Reshaping a minibinder for arsenate reductase

The target is arsenate reductase from Cysteiniphilum, or possibly one domain of it. The site is a mostly helical surface where hydrophobic side chains lie among charged and polar ones.

Target sequence: MYRLYHNPRCSKSRAAFEFLTQNNYDVEVIEYLNTPLSQADILRISEKLTVAKHMLIRSGDDDFKALNINDVEKLSDSEIAEILVKTPKLMQRPILETTAKAAIARPLEDMIAILE

Starting binder, 63 residues: QISPEELLSPEGRRYTYLQYLYYALRRGMSEDEFLRYFARENGLTYEQVLAAFEAGEEEIEND

Computed backbone of the complex, before any changes:
């Protein structure tokens, strides 16, 4: 079972959605800006990543910069989750979650690598 | 099957490039093998598919 954390206004997110649907993967699409993620959801996704967990944050966003965090790389998992629960637009997208793994599809190849 | 007009649409260009990623990464096809396969399967010329592939690659990789 796959979940795609999706923003339809994001071109990379649309490419991931198109790839999955045209190749007949059965994916639950979660528009996380409309259906907010819990802290538990974000922690679960974070544990499945193979990249550094702070990569879940869109750290170039002005709303993130306004938080005045000097070193995003030193944030704990719970601090990352608190930021993303409070401000969902700061979550990086798209994200594919499988039973065992998760990938940020930037590049798209990272998502394709964890498909079964 | 996709027509030449559909192939050159924004949707067709993206579709073509994403199909290449599938066949290349899941099936081990080279770019040339994919272009020839996709052209044959859709009744298109190699040049038509190459143009769509290059446009789709540009759009997805440069956004």
């Amino acid at each position: 079972m796959y979940r795609l954390y999706h923003n339809p206004r994001c071109s990379k997110s649309r490419a991931a959605f198109e790839f999955l649907t045209q190749n007949n993967y059965d994916v639950e699409v979660i528009e996380y800006l409309n259906t907010p993620l819990s802290q538990a959801d974000i922690l679960r996704i974070s544990e499945k990543l193979t990249v550094a967990k702070h990569m879940l944050i869109r750290s170039g966003d002005d709303d993130f910069k306004a938080l005045n965090i000097n070193d995003v790389e030193k944030l704990s998992d719970s601090e990352i989750a608190e930021i993303l629960v409070k401000t969902p637009k700061l979550m990086q997208r798209p994200i594919l979650e499988t039973t065992a793994k998760a990938a940020i599809a930037r590049p798209l190849e990272d998502m394709i690598a964890i498909l079964e | 099957q996709i027509s030449p007009e559909e192939l050159l649409s924004p949707e067709g260009r993206r579709y073509t490039y994403l199909q290449y990623l599938y066949y290349a990464l899941r099936r081990g096809m080279s770019e040339d093998e994919f272009l020839r396969y996709f052209a044959r399967e859709n009744g298109l010329t190699y040049e038509q598919v190459l143009a769509a592939f290059e446009a789709g690659e540009e759009e997805i990789e440069n956004d």

The binder lays its second helix across the target's Glu18, Phe19, Gln22, Leu108 and Ile112, while its tail end reaches target Ser11 and Lys12. All structures and binding effects here come from calculation, with no measurement behind them. Each round makes substitutions in the binder and compares the result with the baseline, the best design so far.

Does Ile60Val make the binder less sticky? Ile60, in the fourth helix, hydrogen-bonds through its backbone to target Lys12. Yes, it is predicted to be less sticky, and the baseline stays. The variant has no reliable pose, so the contacts cannot say why losing one methyl group matters.

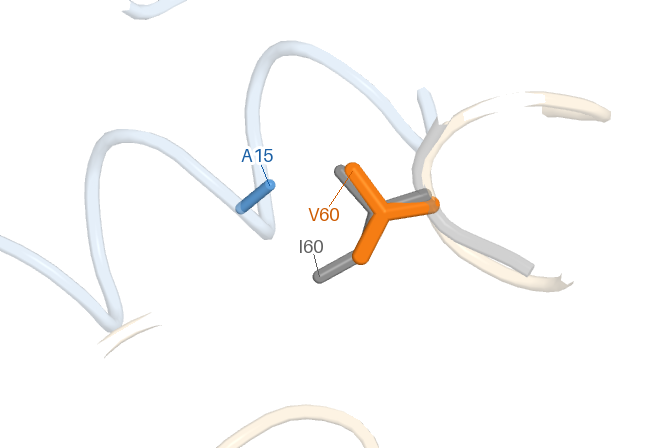
Ile60Val laid onto the earlier design's pose near target Ala15, with the old side chain gray, the new one orange and target residues blue. In every panel, a dashed line is a polar contact in that particular model; the text follows the consensus of the predictions, so the two can differ.

Does Leu25Val strengthen, weaken or preserve binding? Leu25, in the second helix, rests against target Glu109 and Ile112. It strengthens binding, by this estimate, and joins the baseline. Valine keeps both contacts and adds target Ala113. Binder Leu21 gains target Glu109, although binder Arg26 stops packing against target Leu115. The shorter side chain may let the helix settle more snugly.

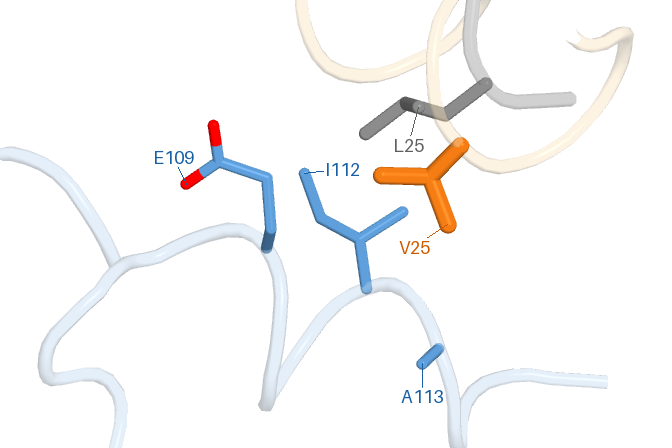
Leu25Val with target Glu109, Ile112 and Ala113.

Would Ile60Val beat this new baseline? Ile60 now touches target Ala15 as well as bonding to Lys12. Probably not; it is predicted to fall far short and is dropped. Again no dependable pose emerges, leaving the cause uncertain.

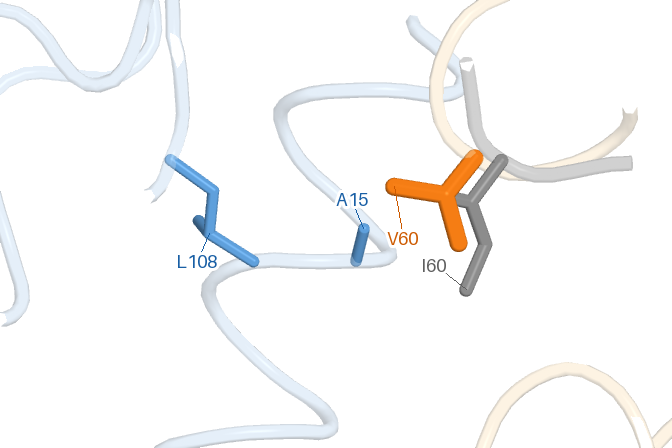
Ile60Val with target Ala15 and Leu108.

Do Ala24Lys and Asp63Asn together make the binder less sticky? Ala24, in the second helix, has no lasting target contact, and the terminal Asp63 only grazes target Ser11. No, the prediction is much stickier, and both carry forward. Lys24 lies against target Glu109 and forms a salt bridge, while the Asn63 backbone hydrogen-bonds to Ser11. Binder Leu21 loses target Ile112, and Ile60 loses its bond to Lys12. The new charge pair is a plausible reason, but neither substitution is tested alone.

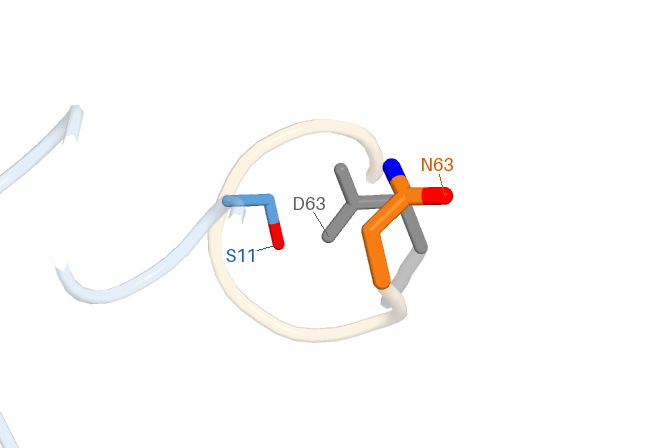
Asp63Asn with target Ser11.

What is the best estimate for Arg14Lys? Arg14, in the second helix, both packs against target Glu18 and forms a salt bridge with it. Predicted binding weakens, so arginine stays. Lysine keeps the bridge but loses the packing, and binder Lys24 no longer packs against target Glu109. Arginine's broad, flat tip seems to supply something beyond charge.

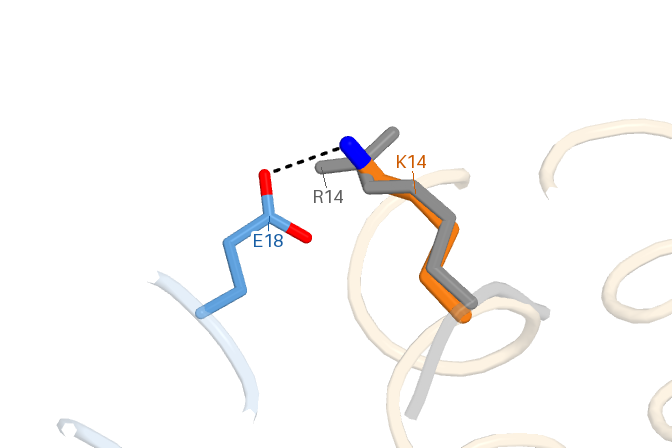
Arg14Lys with target Glu18.

If built, would a binder with Arg14Thr and Leu21Lys outdo the baseline? Arg14 pairs with target Glu18, and Leu21 sits against target Leu108 and Glu109. Probably not; it is expected to trail badly, and both are discarded. Thr14 hardly reaches Glu18. Lys21 keeps leucine's contacts and adds a salt bridge to Glu109, and binder Glu61 no longer sits near that like charge. Losing the arginine or putting a charge beside Leu108 could outweigh these gains.

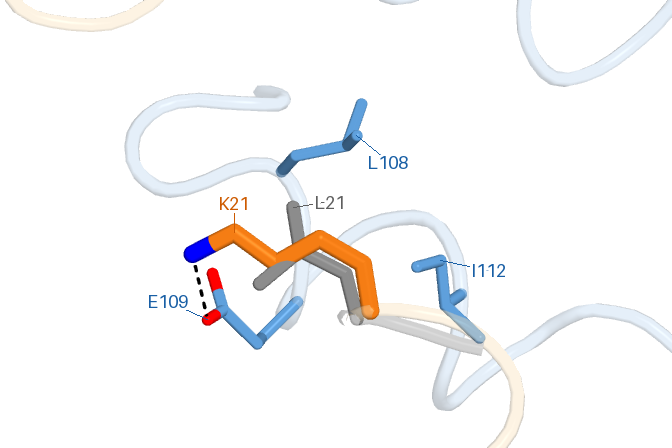
Leu21Lys with target Leu108, Glu109 and Ile112.

Is the binder less sticky with Leu18Tyr? Leu18, midway along the second helix, touches target Glu18, Phe19 and Gln22. No, it is modelled as stickier, and tyrosine enters the baseline. It keeps those contacts, adds target Ala15 and Leu108, and hydrogen-bonds to Glu18 and the Ala15 backbone. Binder Gln19 also gains a hydrogen bond to target Asn23. A large ring with a polar tip appears to suit this mixed surface, even though binder Arg26, Ile60 and Glu61 lose contacts with target Glu116, Ala15 and Lys12, respectively.

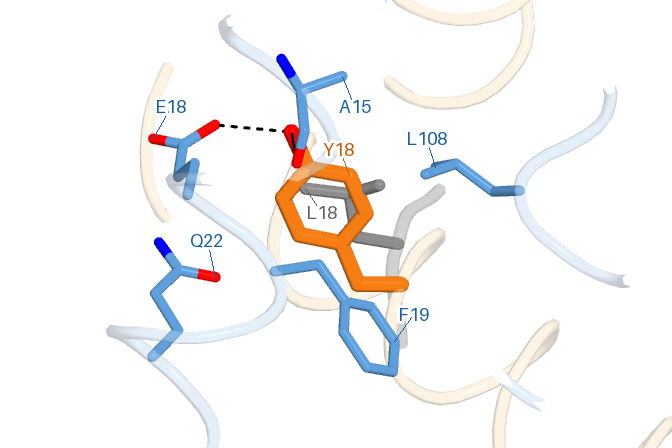
Leu18Tyr with target Ala15, Glu18, Phe19, Gln22 and Leu108.

Does Leu21Phe help, hurt or preserve binding? Leu21 still rests on target Leu108 and Glu109. It hurts greatly, by this estimate, and leucine stays. The ring may be too bulky here, though without a trustworthy pose that is a guess.

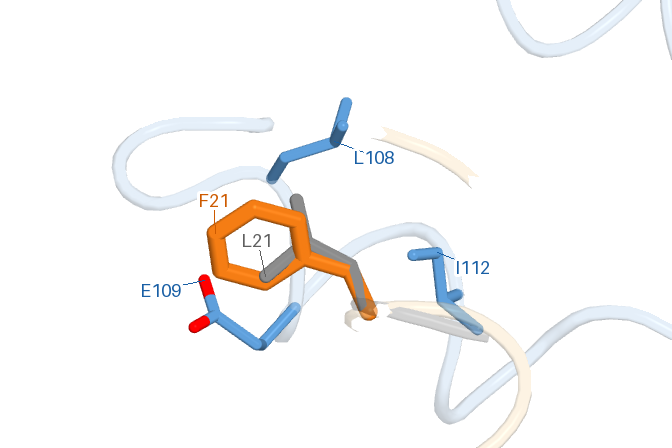
Leu21Phe with target Leu108, Glu109 and Ile112.

Would Glu61Gln bind better than the baseline? Glu61, in the fourth helix, lies close to target Glu109, another negative charge. Probably not; the two are predicted to be about even, so the baseline holds. Neutral Gln61 just brushes target Lys12, suggesting that the repulsion it removes costs little.

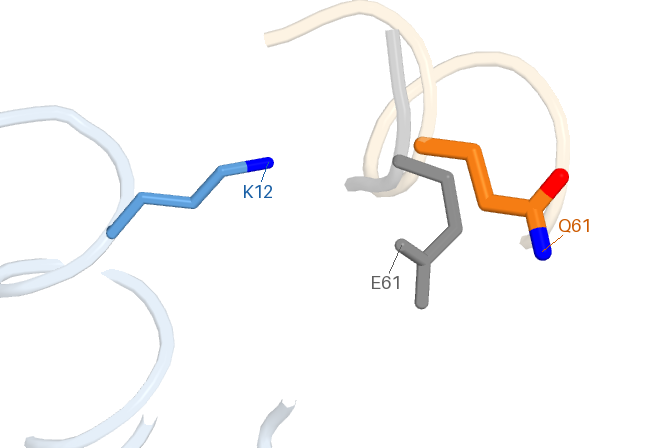
Glu61Gln with target Lys12.

Does Asn63Gln cost any stickiness? Asn63 hydrogen-bonds through its backbone to target Ser11. No, predicted stickiness is about equal, and asparagine remains. Glutamine also hydrogen-bonds to Ser11 and packs against it, so either amide seems adequate.

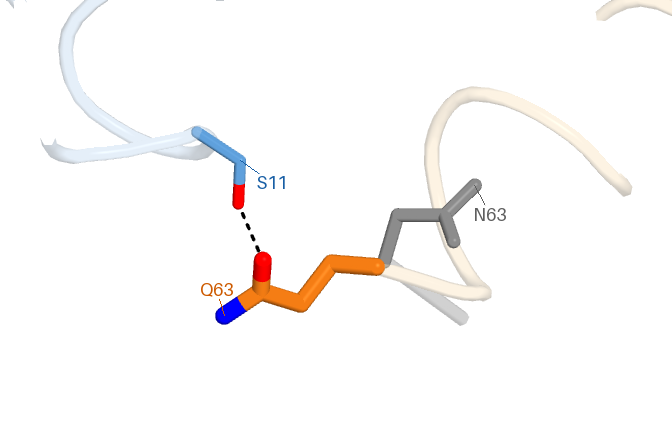
Asn63Gln with target Ser11.

Which way do Arg14Lys and Arg26Met move binding? Arg14 pairs with target Glu18, while Arg26, in the second helix, touches target Ile112 and hydrogen-bonds to the backbones of Ile112 and Leu115. The estimate is far weaker binding, and neither is kept. Lys14 again retains only the salt bridge. Met26 packs against Ile112 and Leu115 but cannot donate those hydrogen bonds. Binder Gln19 loses its bond to target Asn23, and Lys24 its packing on Glu109. Arg14Lys already hurt alone, so methionine's share is uncertain.

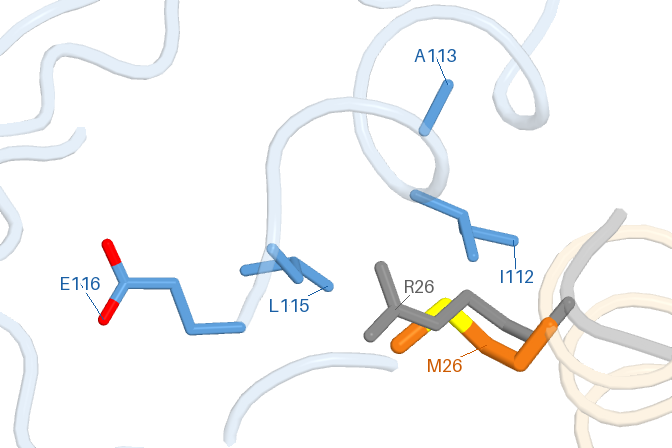
Arg26Met with target Ile112, Ala113, Leu115 and Glu116.

Could Tyr18Lys with Asn63Tyr overtake the baseline? Tyr18 spans target Ala15, Glu18, Phe19, Gln22 and Leu108, and Asn63 bonds to target Ser11. Probably not; the pair is predicted to fall far behind and is set aside. No convincing pose is found. Losing the ring at 18 is a reasonable suspect, but the two effects cannot be separated.

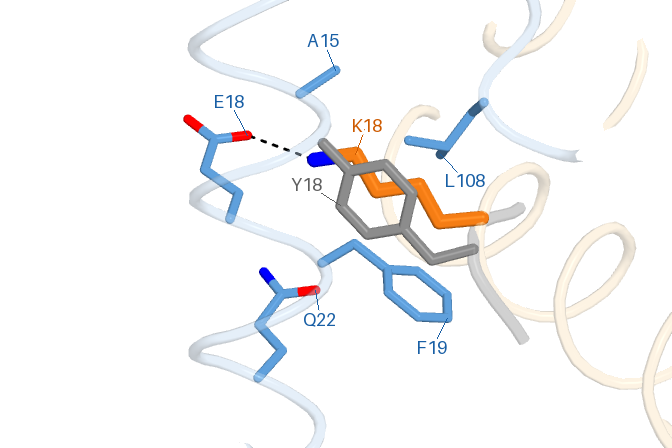
Tyr18Lys with target Ala15, Glu18, Phe19, Gln22 and Leu108.

Does Tyr18His alone leave the binder less sticky? Besides its packing, Tyr18 hydrogen-bonds to target Glu18 and the Ala15 backbone. Yes, much less sticky in the prediction, so tyrosine stays. Histidine touches Glu18 and Phe19 and hydrogen-bonds to target Gln22, but misses Ala15 and Leu108. Its ring is probably too small and polar to fill the space.

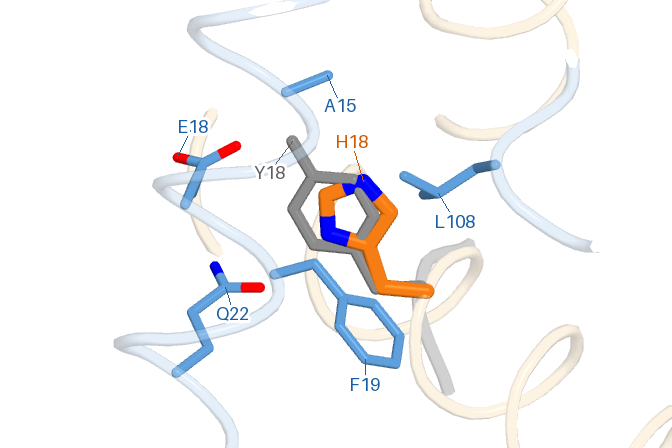
Tyr18His with target Ala15, Glu18, Phe19, Gln22 and Leu108.

Does Gln19Ile strengthen, weaken or preserve binding? Binder Gln19, in the second helix, hydrogen-bonds to target Asn23. It weakens binding sharply, by this estimate, and is dropped. Isoleucine scarcely meets Asn23, and binder Lys24 loses its packing on target Glu109. The likely problem is offering a polar partner a side chain that cannot hydrogen-bond.

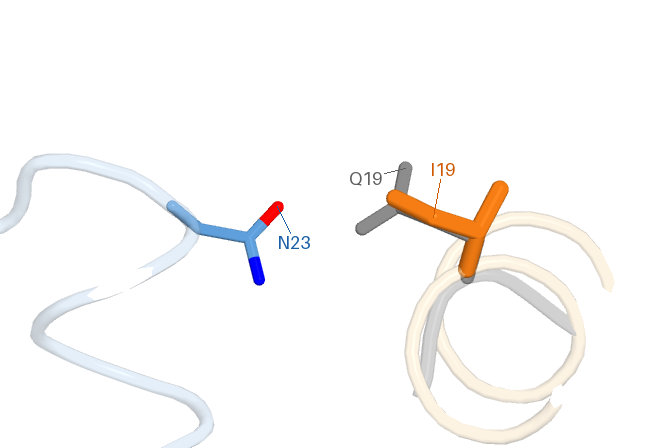
Gln19Ile with target Asn23.

Would Tyr15Phe with Glu61Met beat the baseline? Tyr15, in the second helix, leans on target Gln22, and Glu61 remains near target Glu109. Probably not; they are computed to be roughly level, and the baseline stands. Phe15 keeps the Gln22 contact, Met61 finds no regular partner, and the backbone of binder Glu11 gains a hydrogen bond to Gln22. Neither the hydroxyl nor the charge appears essential.

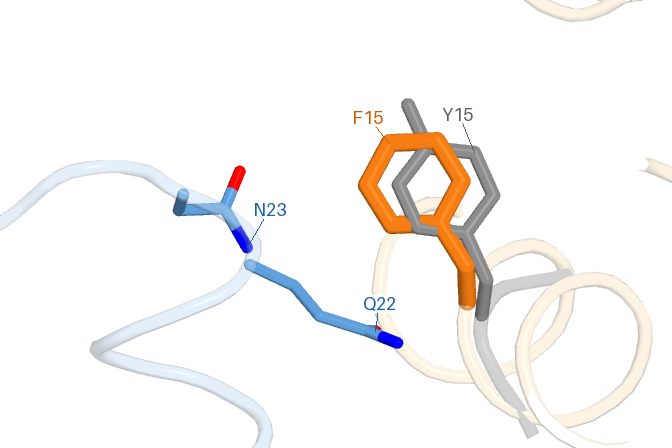
Tyr15Phe with target Gln22 and Asn23.

Do Tyr22Leu and Ile60Val make the binder less sticky? Tyr22, in the second helix, packs against target Phe19, and the Ile60 backbone is again bonded to target Lys12. No, it is predicted to be stickier, and both are kept. Leu22 holds on to Phe19, while Val60 only skims target Lys12, Ala15 and Leu108. Binder Arg26 trades target Ile112 for a hydrogen bond to target Tyr25, and binder Glu61 leaves Glu109 for a salt bridge with Lys12. The smaller side chains may allow this resettling. Ile60Val hurt twice on earlier baselines, so its effect either depends on context or is outweighed here.

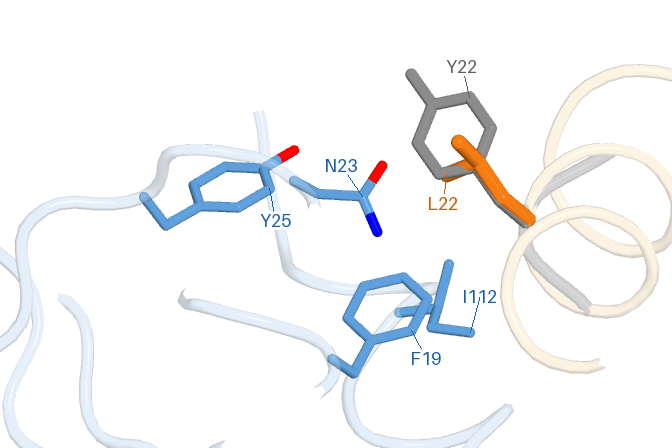
Tyr22Leu with target Phe19, Asn23, Tyr25 and Ile112.

That design is the best overall, carrying Leu18Tyr, Tyr22Leu, Ala24Lys, Leu25Val, Ile60Val and Asp63Asn. It has a confidently modelled interface and is predicted to bind far better than the start.

Final binder: QISPEELLSPEGRRYTYYQYLLYKVRRGMSEDEFLRYFARENGLTYEQVLAAFEAGEEEVENN

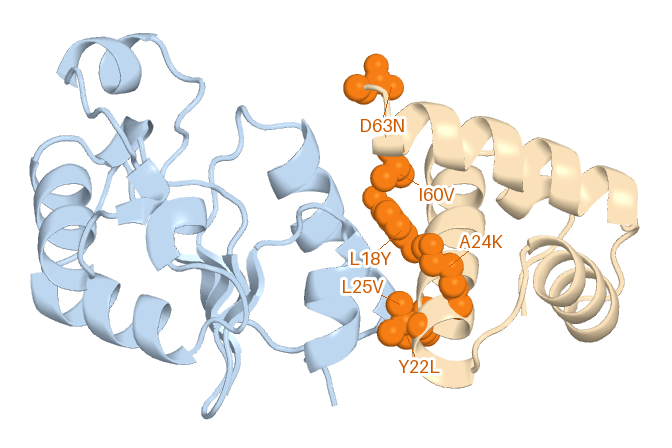
The final complex, with the target pale blue, the binder pale orange and side chains that differ from the start as orange spheres.

The predictions favor an interface carried by the binder's second helix. At its center is tyrosine at 18, packing between target Ala15, Phe19 and Leu108 and hydrogen-bonding to target Glu18. Modest aliphatic side chains surround it: leucine at 21 against target Leu108, valine at 25 against Ile112 and Ala113, and, with less direct evidence, leucine at 22 against Phe19.

Around that core, the predictions favor arginine at 14 for target Glu18 and glutamine at 19 for target Asn23. Lysine at 24 for target Glu109 and arginine at 26 for the Leu115 and Glu116 backbone also look useful, though neither is changed in isolation. Positions 15, 61 and 63 tolerate the conservative swaps tried, while shortening 60 is risky alone. The substitutions to avoid, by these predictions, are histidine at 18, phenylalanine at 21, isoleucine at 19, and even the seemingly mild lysine at 14.